# Side-chain swaps in a nanobody against an anti-sigma factor antagonist

The surface this nanobody covered, on an anti-sigma factor antagonist from Bacillota, was a patch of loops and adjoining helices. It offered exposed phenylalanine, leucine and isoleucine side chains among several acidic ones.

Target sequence: MEIRVRQQKGMAILEVEGELDFSNVDQLQQEIQRRPEGVVEIDLQGLRFIDSSGAGMLLNQARHFFSKGRTLKIVNIPDLIREDLEVIGFFQVMEALKANPNA

Starting nanobody: EVQLLESGGGEVQPGGSLRLSCAASGFTLRDYSTSWYRQAPGKQREWVSVISRRGRTRYAESVKGRFTISRDNAKNTLYLQMSSLRAEDTAVYYCTSKRPFLFGPLPIGAYWGQGTLVTVKP

Predicted structure:
Amino acid sequence: MEIRVRQQKGMAILEVEGELDFSNVDQLQQEIQRRPEGVVEIDLQGLRFIDSSGAGMLLNQARHFFSKGRTLKIVNIPDLIREDLEVIGFFQVMEALKANPNA
Amino acid sequence: EVQLLESGGGEVQPGGSLRLSCAASGFTLRDYSTSWYRQAPGKQREWVSVISRRGRTRYAESVKGRFTISRDNAKNTLYLQMSSLRAEDTAVYYCTSKRPFLFGPLPIGAYWGQGTLVTVKP
Repeated sequence: MEIRVRQQKGMAILEVEGELDFSNVDQLQQEIQRRPEGVVEIDLQGLRFIDSSGAGMLLNQARHFFSKGRTLKIVNIPDLIREDLEVIGFFQVMEALKANPNA
Repeated sequence: EVQLLESGGGEVQPGGSLRLSCAASGFTLRDYSTSWYRQAPGKQREWVSVISRRGRTRYAESVKGRFTISRDNAKNTLYLQMSSLRAEDTAVYYCTSKRPFLFGPLPIGAYWGQGTLVTVKP
């Protein structure tokens, strides 16, 4: 898995390439936690695989961000990734966290 | 008991074609995300292509338009149709399968084949 960081005014974009799974999820988590910006985007355009560990980490980081008044956005989700995220209800959970981050 | 077995490698002239096969046993291939990787001499293993559980495909930029991944669920077999082969395509090709979610009795993690050698003559 490769991670590239781009910065824009008040925002960071983490471009993820490869596979996000239980063996490397901590690598992306650490990059997210290093960011001080109020808005962080995770760009999944280059992602080829995600498992429940990767998806769970993203949800947990989003919950943490929202609870602190920050925003974690997941963008450019490929169709092959979206189909797996839909099975676990990822988008419903993400939407609920935005509405009630302290739940 | 779980096995992935690649075949179809060989020697070919530039511009030629080959079809690689990967037969799966001990699990149902369509329930997995299944990929081809390759490793050229002295290089790191690189991703070539993936087919999702629902049949969606992606390709490394270096092989787009030349390689086609497919799956035959009745034969429990993954294929890589390679055309317009180049010298830089010379590598050992591996198939791999990964389960994205903790469903069923089989362990998490990647299953890997032993590889099949493709040599494209200079």

Every structure and change in binding described here was predicted, not measured. Residues are numbered sequentially along each chain, not by an antibody scheme. Each variant was built on the best design so far, called the parent.

## S33N

Binder S33, in CDR1, rested against target F49. With asparagine there, predicted affinity fell far below the parent's. No reliable pose emerged, perhaps because a polar amide suited this aromatic neighbor poorly.

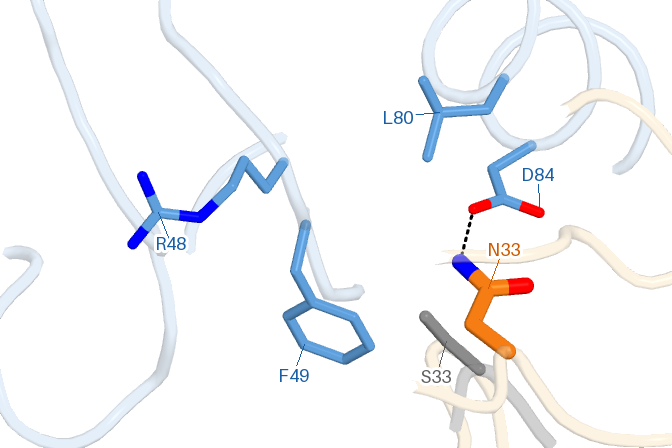
S33N near target F49, L80 and D84, with the old side chain gray, the new one orange and target residues blue. In every panel, a dashed line is a polar contact in that particular model; the text counts only contacts that most of the models share.

## R54T and K98L

Binder R54, in CDR2, contacted target E83 and paired with E86, while K98, in CDR3, touched target F49 and formed salt bridges with E19 and D21. The computed verdict was strongly detrimental. The complex became uncertain, plausibly because two positive charges facing acids were gone.

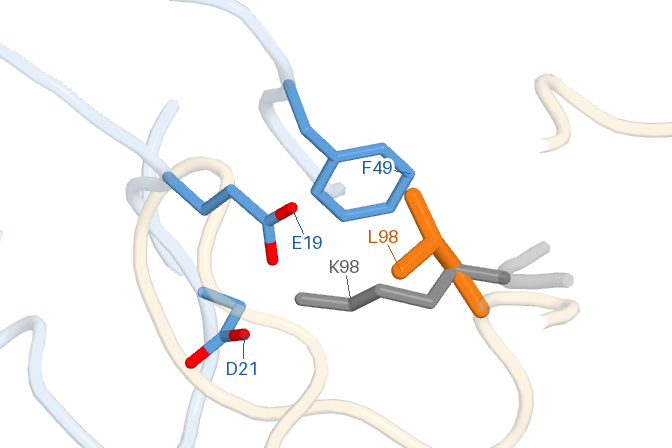
K98L, overlaid on the parent's pose, beside target E19, D21 and F49.

## S33I and S52F

Binder S33 touched target F49, and binder S52, in CDR2, touched target L80 and hydrogen-bonded to E83. In predicted binding, the parent held a large advantage. The variant could not be placed reliably; crowding from either larger side chain was a possible cause.

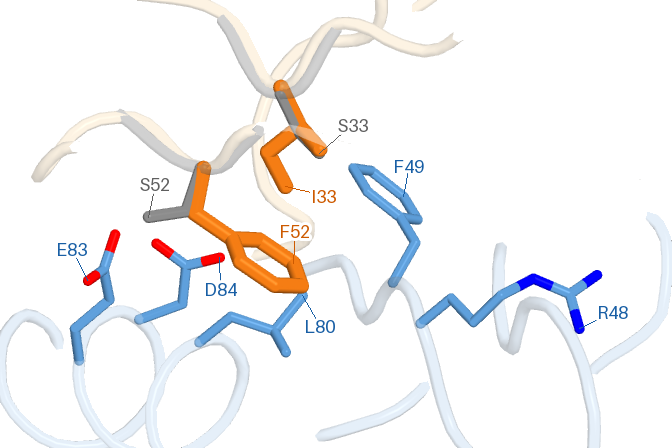
S33I and S52F, overlaid on the parent's pose, near target F49, L80 and E83.

## R53K

In CDR2, binder R53 formed a salt bridge with target D84 and a backbone hydrogen bond to E83. Modelled affinity declined steeply, leaving no trustworthy pose. Lysine kept the charge, so arginine's reach or its broad hydrogen-bonding tip probably mattered.

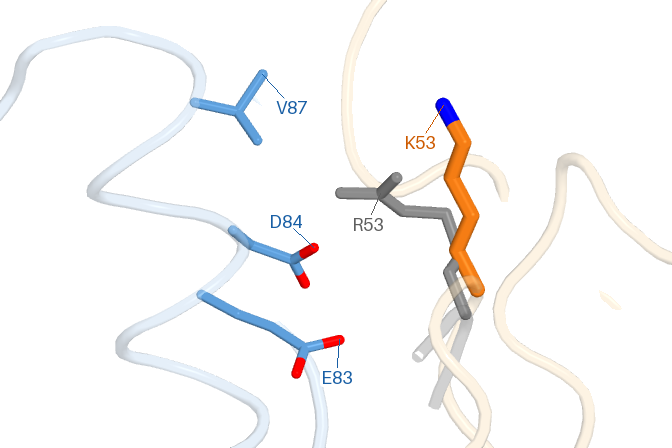
R53K beside target E83, D84 and V87.

## R99K

Binder R99, in CDR3, only grazed target F49 and D51. The swap was predicted to be inconsequential, and the parent stayed. Lysine made similarly marginal contact, which may explain the tolerance, although binder R56 lost its salt bridge to target D79.

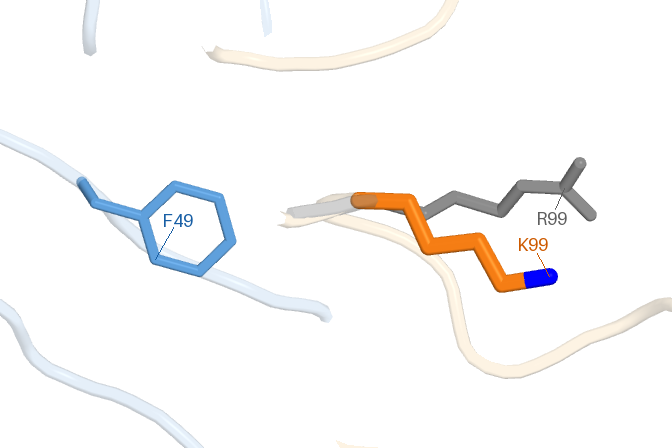
R99K beside target F49.

## P100G

Binder P100, in CDR3, lay against target F49 and D84 and shared a backbone hydrogen bond with target S52. The prediction favored the parent by a wide margin and gave no dependable pose. Glycine likely both removed packing surface and loosened the loop.

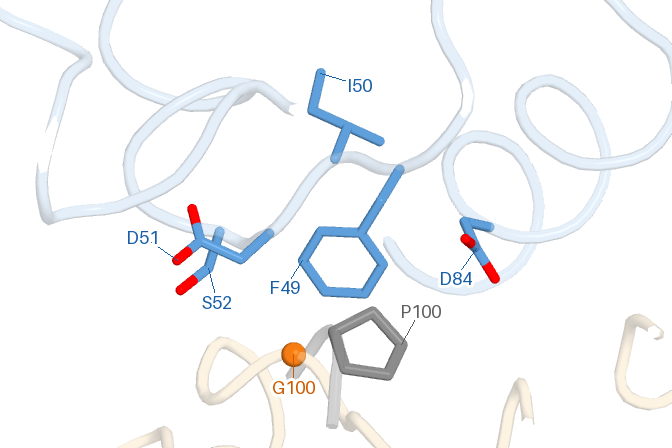
P100G near target F49, S52 and D84.

## P100Y

Tyrosine replaced the same binder proline, next to target F49 and D84. Expected affinity declined from the parent's, and the binding geometry was uncertain. A larger ring apparently could not replace proline's compact shape and backbone restraint.

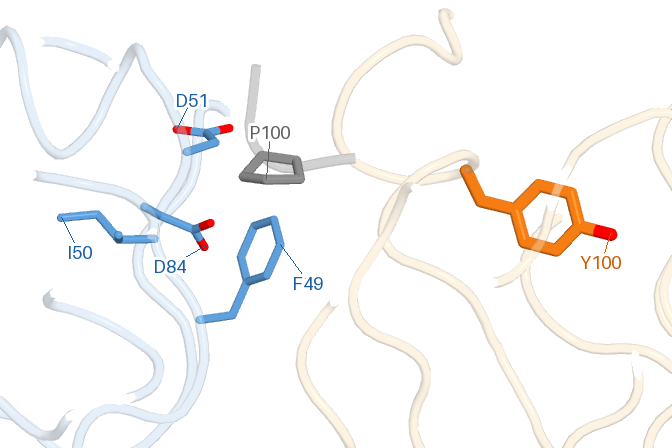
P100Y, overlaid on the parent's pose, near target F49, D51 and D84.

## R99N and L102Y

Both binder residues made only glancing CDR3 contacts: R99 with target F49 and D51, and L102 with target S52. The pair was predicted to be beneficial and became the parent.

N99 remained peripheral, but Y102 packed against target D51 and S52 and hydrogen-bonded to D51 and S53. Binder K98 also gained packing with target E19. Tyrosine's hydroxyl plausibly suited this polar patch, though neither swap was tested alone.

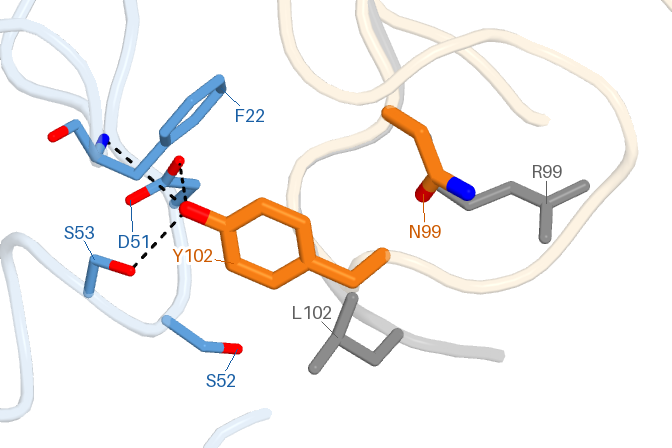
L102Y and R99N with target F22, D51, S52 and S53.

## R54H and K98F

Binder R54 paired with target E86, and K98 with target E19 and D21. In computed binding, the parent came out far ahead. No convincing complex formed, probably because largely uncharged rings could not replace those salt bridges.

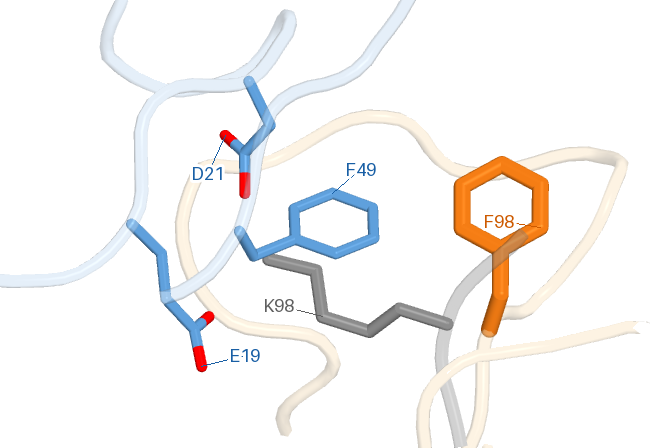
K98F, overlaid on the parent's pose, beside target E19, D21 and F49.

## S52F and R56K

Binder S52 and R56, both in CDR2, touched target L80; the serine also hydrogen-bonded to target E83, and the arginine paired with D79. Predicted affinity dropped sharply, with no reliable pose. S52F had now appeared in two heavy losses, suggesting limited room there without isolating the cause.

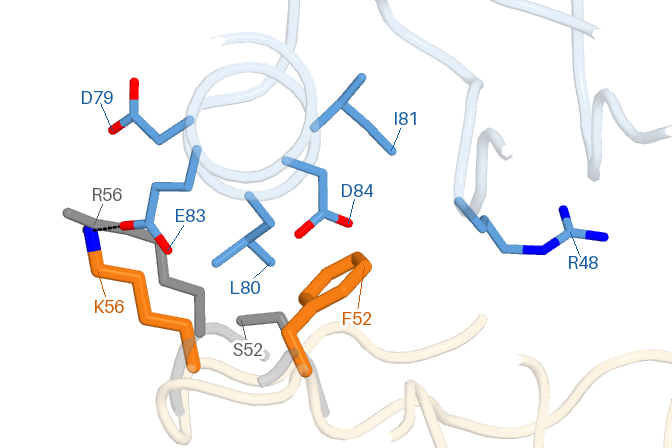
S52F and R56K near target D79, L80 and E83.

## R56L and P100Y

Binder R56 contacted target D79 and L80, while P100 met target F49, S52 and D84. The combination was judged highly detrimental to predicted binding, and its placement was unclear. P100Y had already hurt alone, and losing the salt bridge to target D79 may have added to the cost.

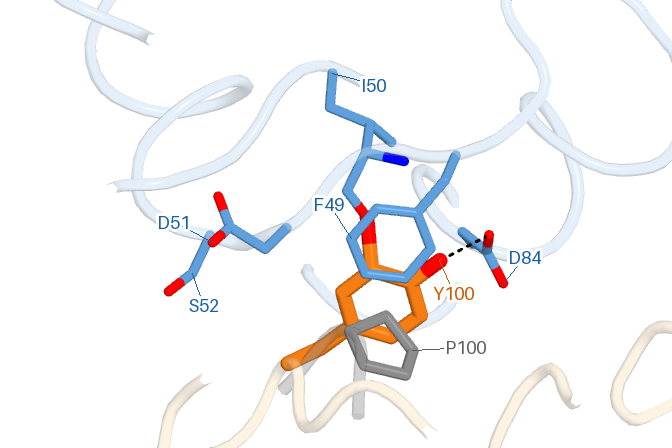
P100Y near target F49, S52 and D84.

## K98Y

Binder K98, which bridged target E19 and D21 beside F49, was now changed alone. The modelled advantage went overwhelmingly to the parent, and the variant had no credible pose. Like the leucine and phenylalanine variants, this suggested that the acidic pair needed a positive partner.

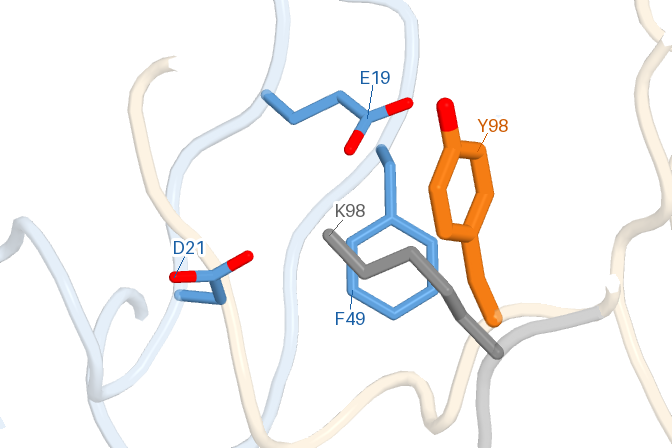
K98Y, overlaid on the parent's pose, beside target E19, D21 and F49.

## S33Y

The binder's small S33 touched only target F49. With tyrosine, predicted affinity improved, and this variant became the parent.

Y33 packed against target F49, L80 and D84, hydrogen-bonding to D84 and the L80 backbone. That apparently outweighed the hydrogen bonds that binder S52 and R54 lost with target E83. Unlike asparagine or isoleucine, tyrosine could probably span the hydrophobic patch and reach polar partners beyond it.

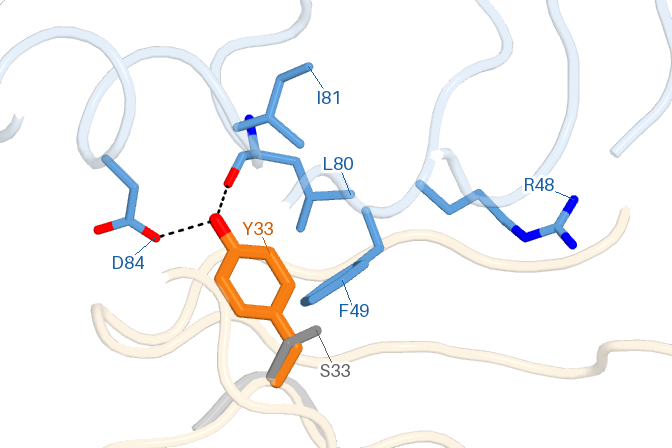
S33Y among target F49, L80, I81 and D84.

## V50K and N99W

Binder V50, in CDR2, sat against target L80, while N99 skimmed target F49 and D51. The computed effect was severely detrimental, leaving the pose unresolved. A charge against leucine or excess bulk in CDR3 could have been responsible.

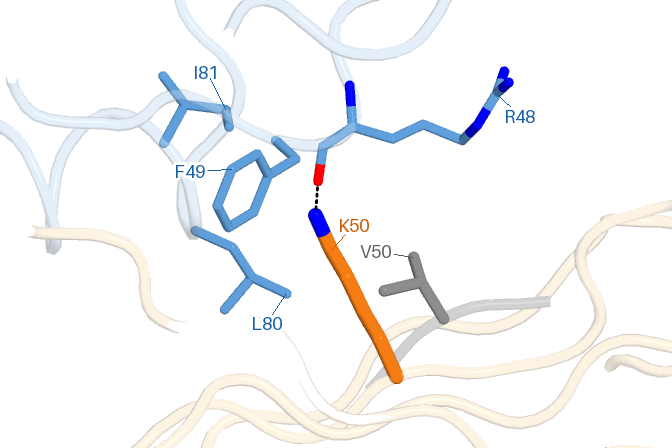
V50K near target F49, L80 and I81.

## R54Y

In this parent, binder R54 lay against target E83 and formed a salt bridge with it. Predicted binding was a tie, so the swap was not kept. Y54 retained the packing, while binder F101 lost contact with target V87. The charge at position 54 therefore seemed dispensable.

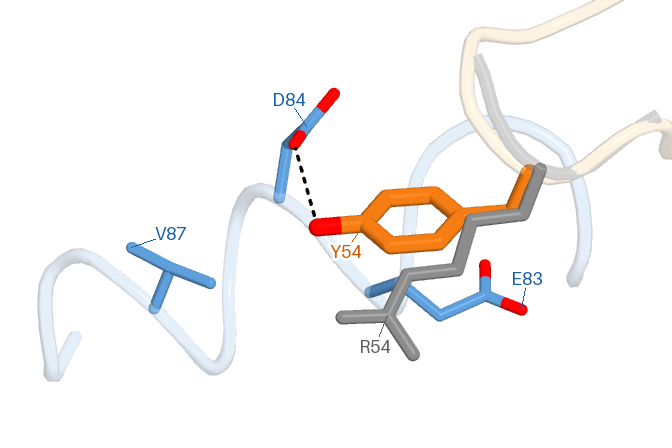
R54Y beside target E83, D84 and V87.

## R58L and N99R

Binder R58, in CDR2, hydrogen-bonded to the backbone of target Q45 and L47 and touched L80; N99 brushed target F49 and D51. Expected affinity fell far short of the parent's.

L58 packed against target R48 and L80 without those hydrogen bonds, R99 only grazed target F49, and binder F101 lost target V87. Since earlier parents carried R99, the missing hydrogen bonds were the likelier cause.

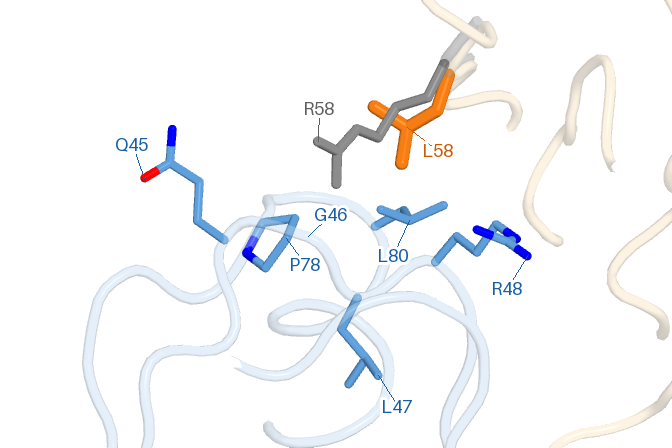
R58L near target Q45, L47, R48 and L80.

## R54Y and F103L

Binder R54 paired with target E83, and F103, in CDR3, leaned on target S52 and S53. The predicted verdict was beneficial, and both swaps were carried forward.

Y54 still touched target E83, whereas L103 made no consistent contact. Elsewhere, binder R58 gained packing with target G46, K98 with target D21, and Y102 gained a hydrogen bond to the target S53 backbone. R54Y alone had tied, pointing to F103L or the combination. Perhaps the smaller residue let its neighbors settle closer.

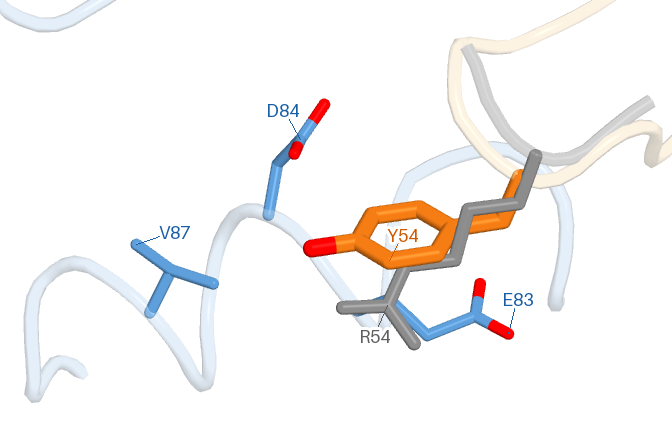
R54Y with target E83, D84 and V87.

## P100I

Binder P100 touched target F49 and hydrogen-bonded through its backbone to target S52. In modelled binding, the advantage went to the parent.

I100 kept the F49 contact and the backbone-to-backbone bond, and reached target D84. Binder Y102 gained target F22 but lost its bond to the S53 backbone, and F101 lost target D84. Proline probably held the loop in a better shape.

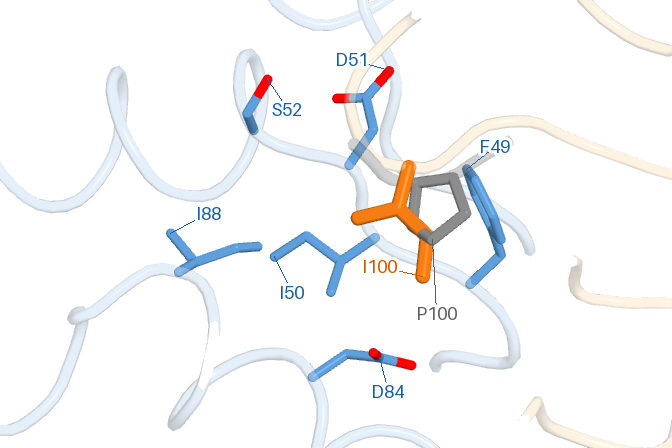
P100I near target F49, S52, D84 and I88.

## The best design and what the target wants

The best design combined S33Y, R54Y, R99N, L102Y and F103L, and was predicted to bind far better than the start, with a confidently modelled interface.

Its sequence: EVQLLESGGGEVQPGGSLRLSCAASGFTLRDYYTSWYRQAPGKQREWVSVISRYGRTRYAESVKGRFTISRDNAKNTLYLQMSSLRAEDTAVYYCTSKNPFYLGPLPIGAYWGQGTLVTVKP

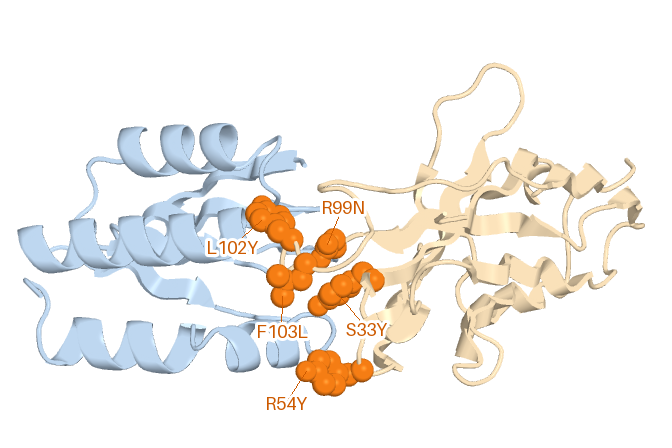
The final complex, with the target pale blue, the binder pale orange and side chains that differ from the start as orange spheres.

The predictions favor a binder that matches the target's acids with specific positive side chains: lysine at 98 for target E19 and D21, and arginine at 53 for D84. Paired swaps also suggest keeping binder R56 near target E83 and R58 against the backbone of target Q45 and L47.

Over target F49 and L80, they favor tyrosine at binder position 33, supplying both packing and hydrogen bonds. Binder Y102 appears to do similar work at target D51 and S53, with P100 shaping the loop and F101 covering target V87 and I88. Positions 54 and 99 allow some variation, and 103 needs no steady contact.

The predictions argue against removing the charge at binder position 98 or replacing P100 and, less certainly, against bulk at binder position 52 or a charge at 50.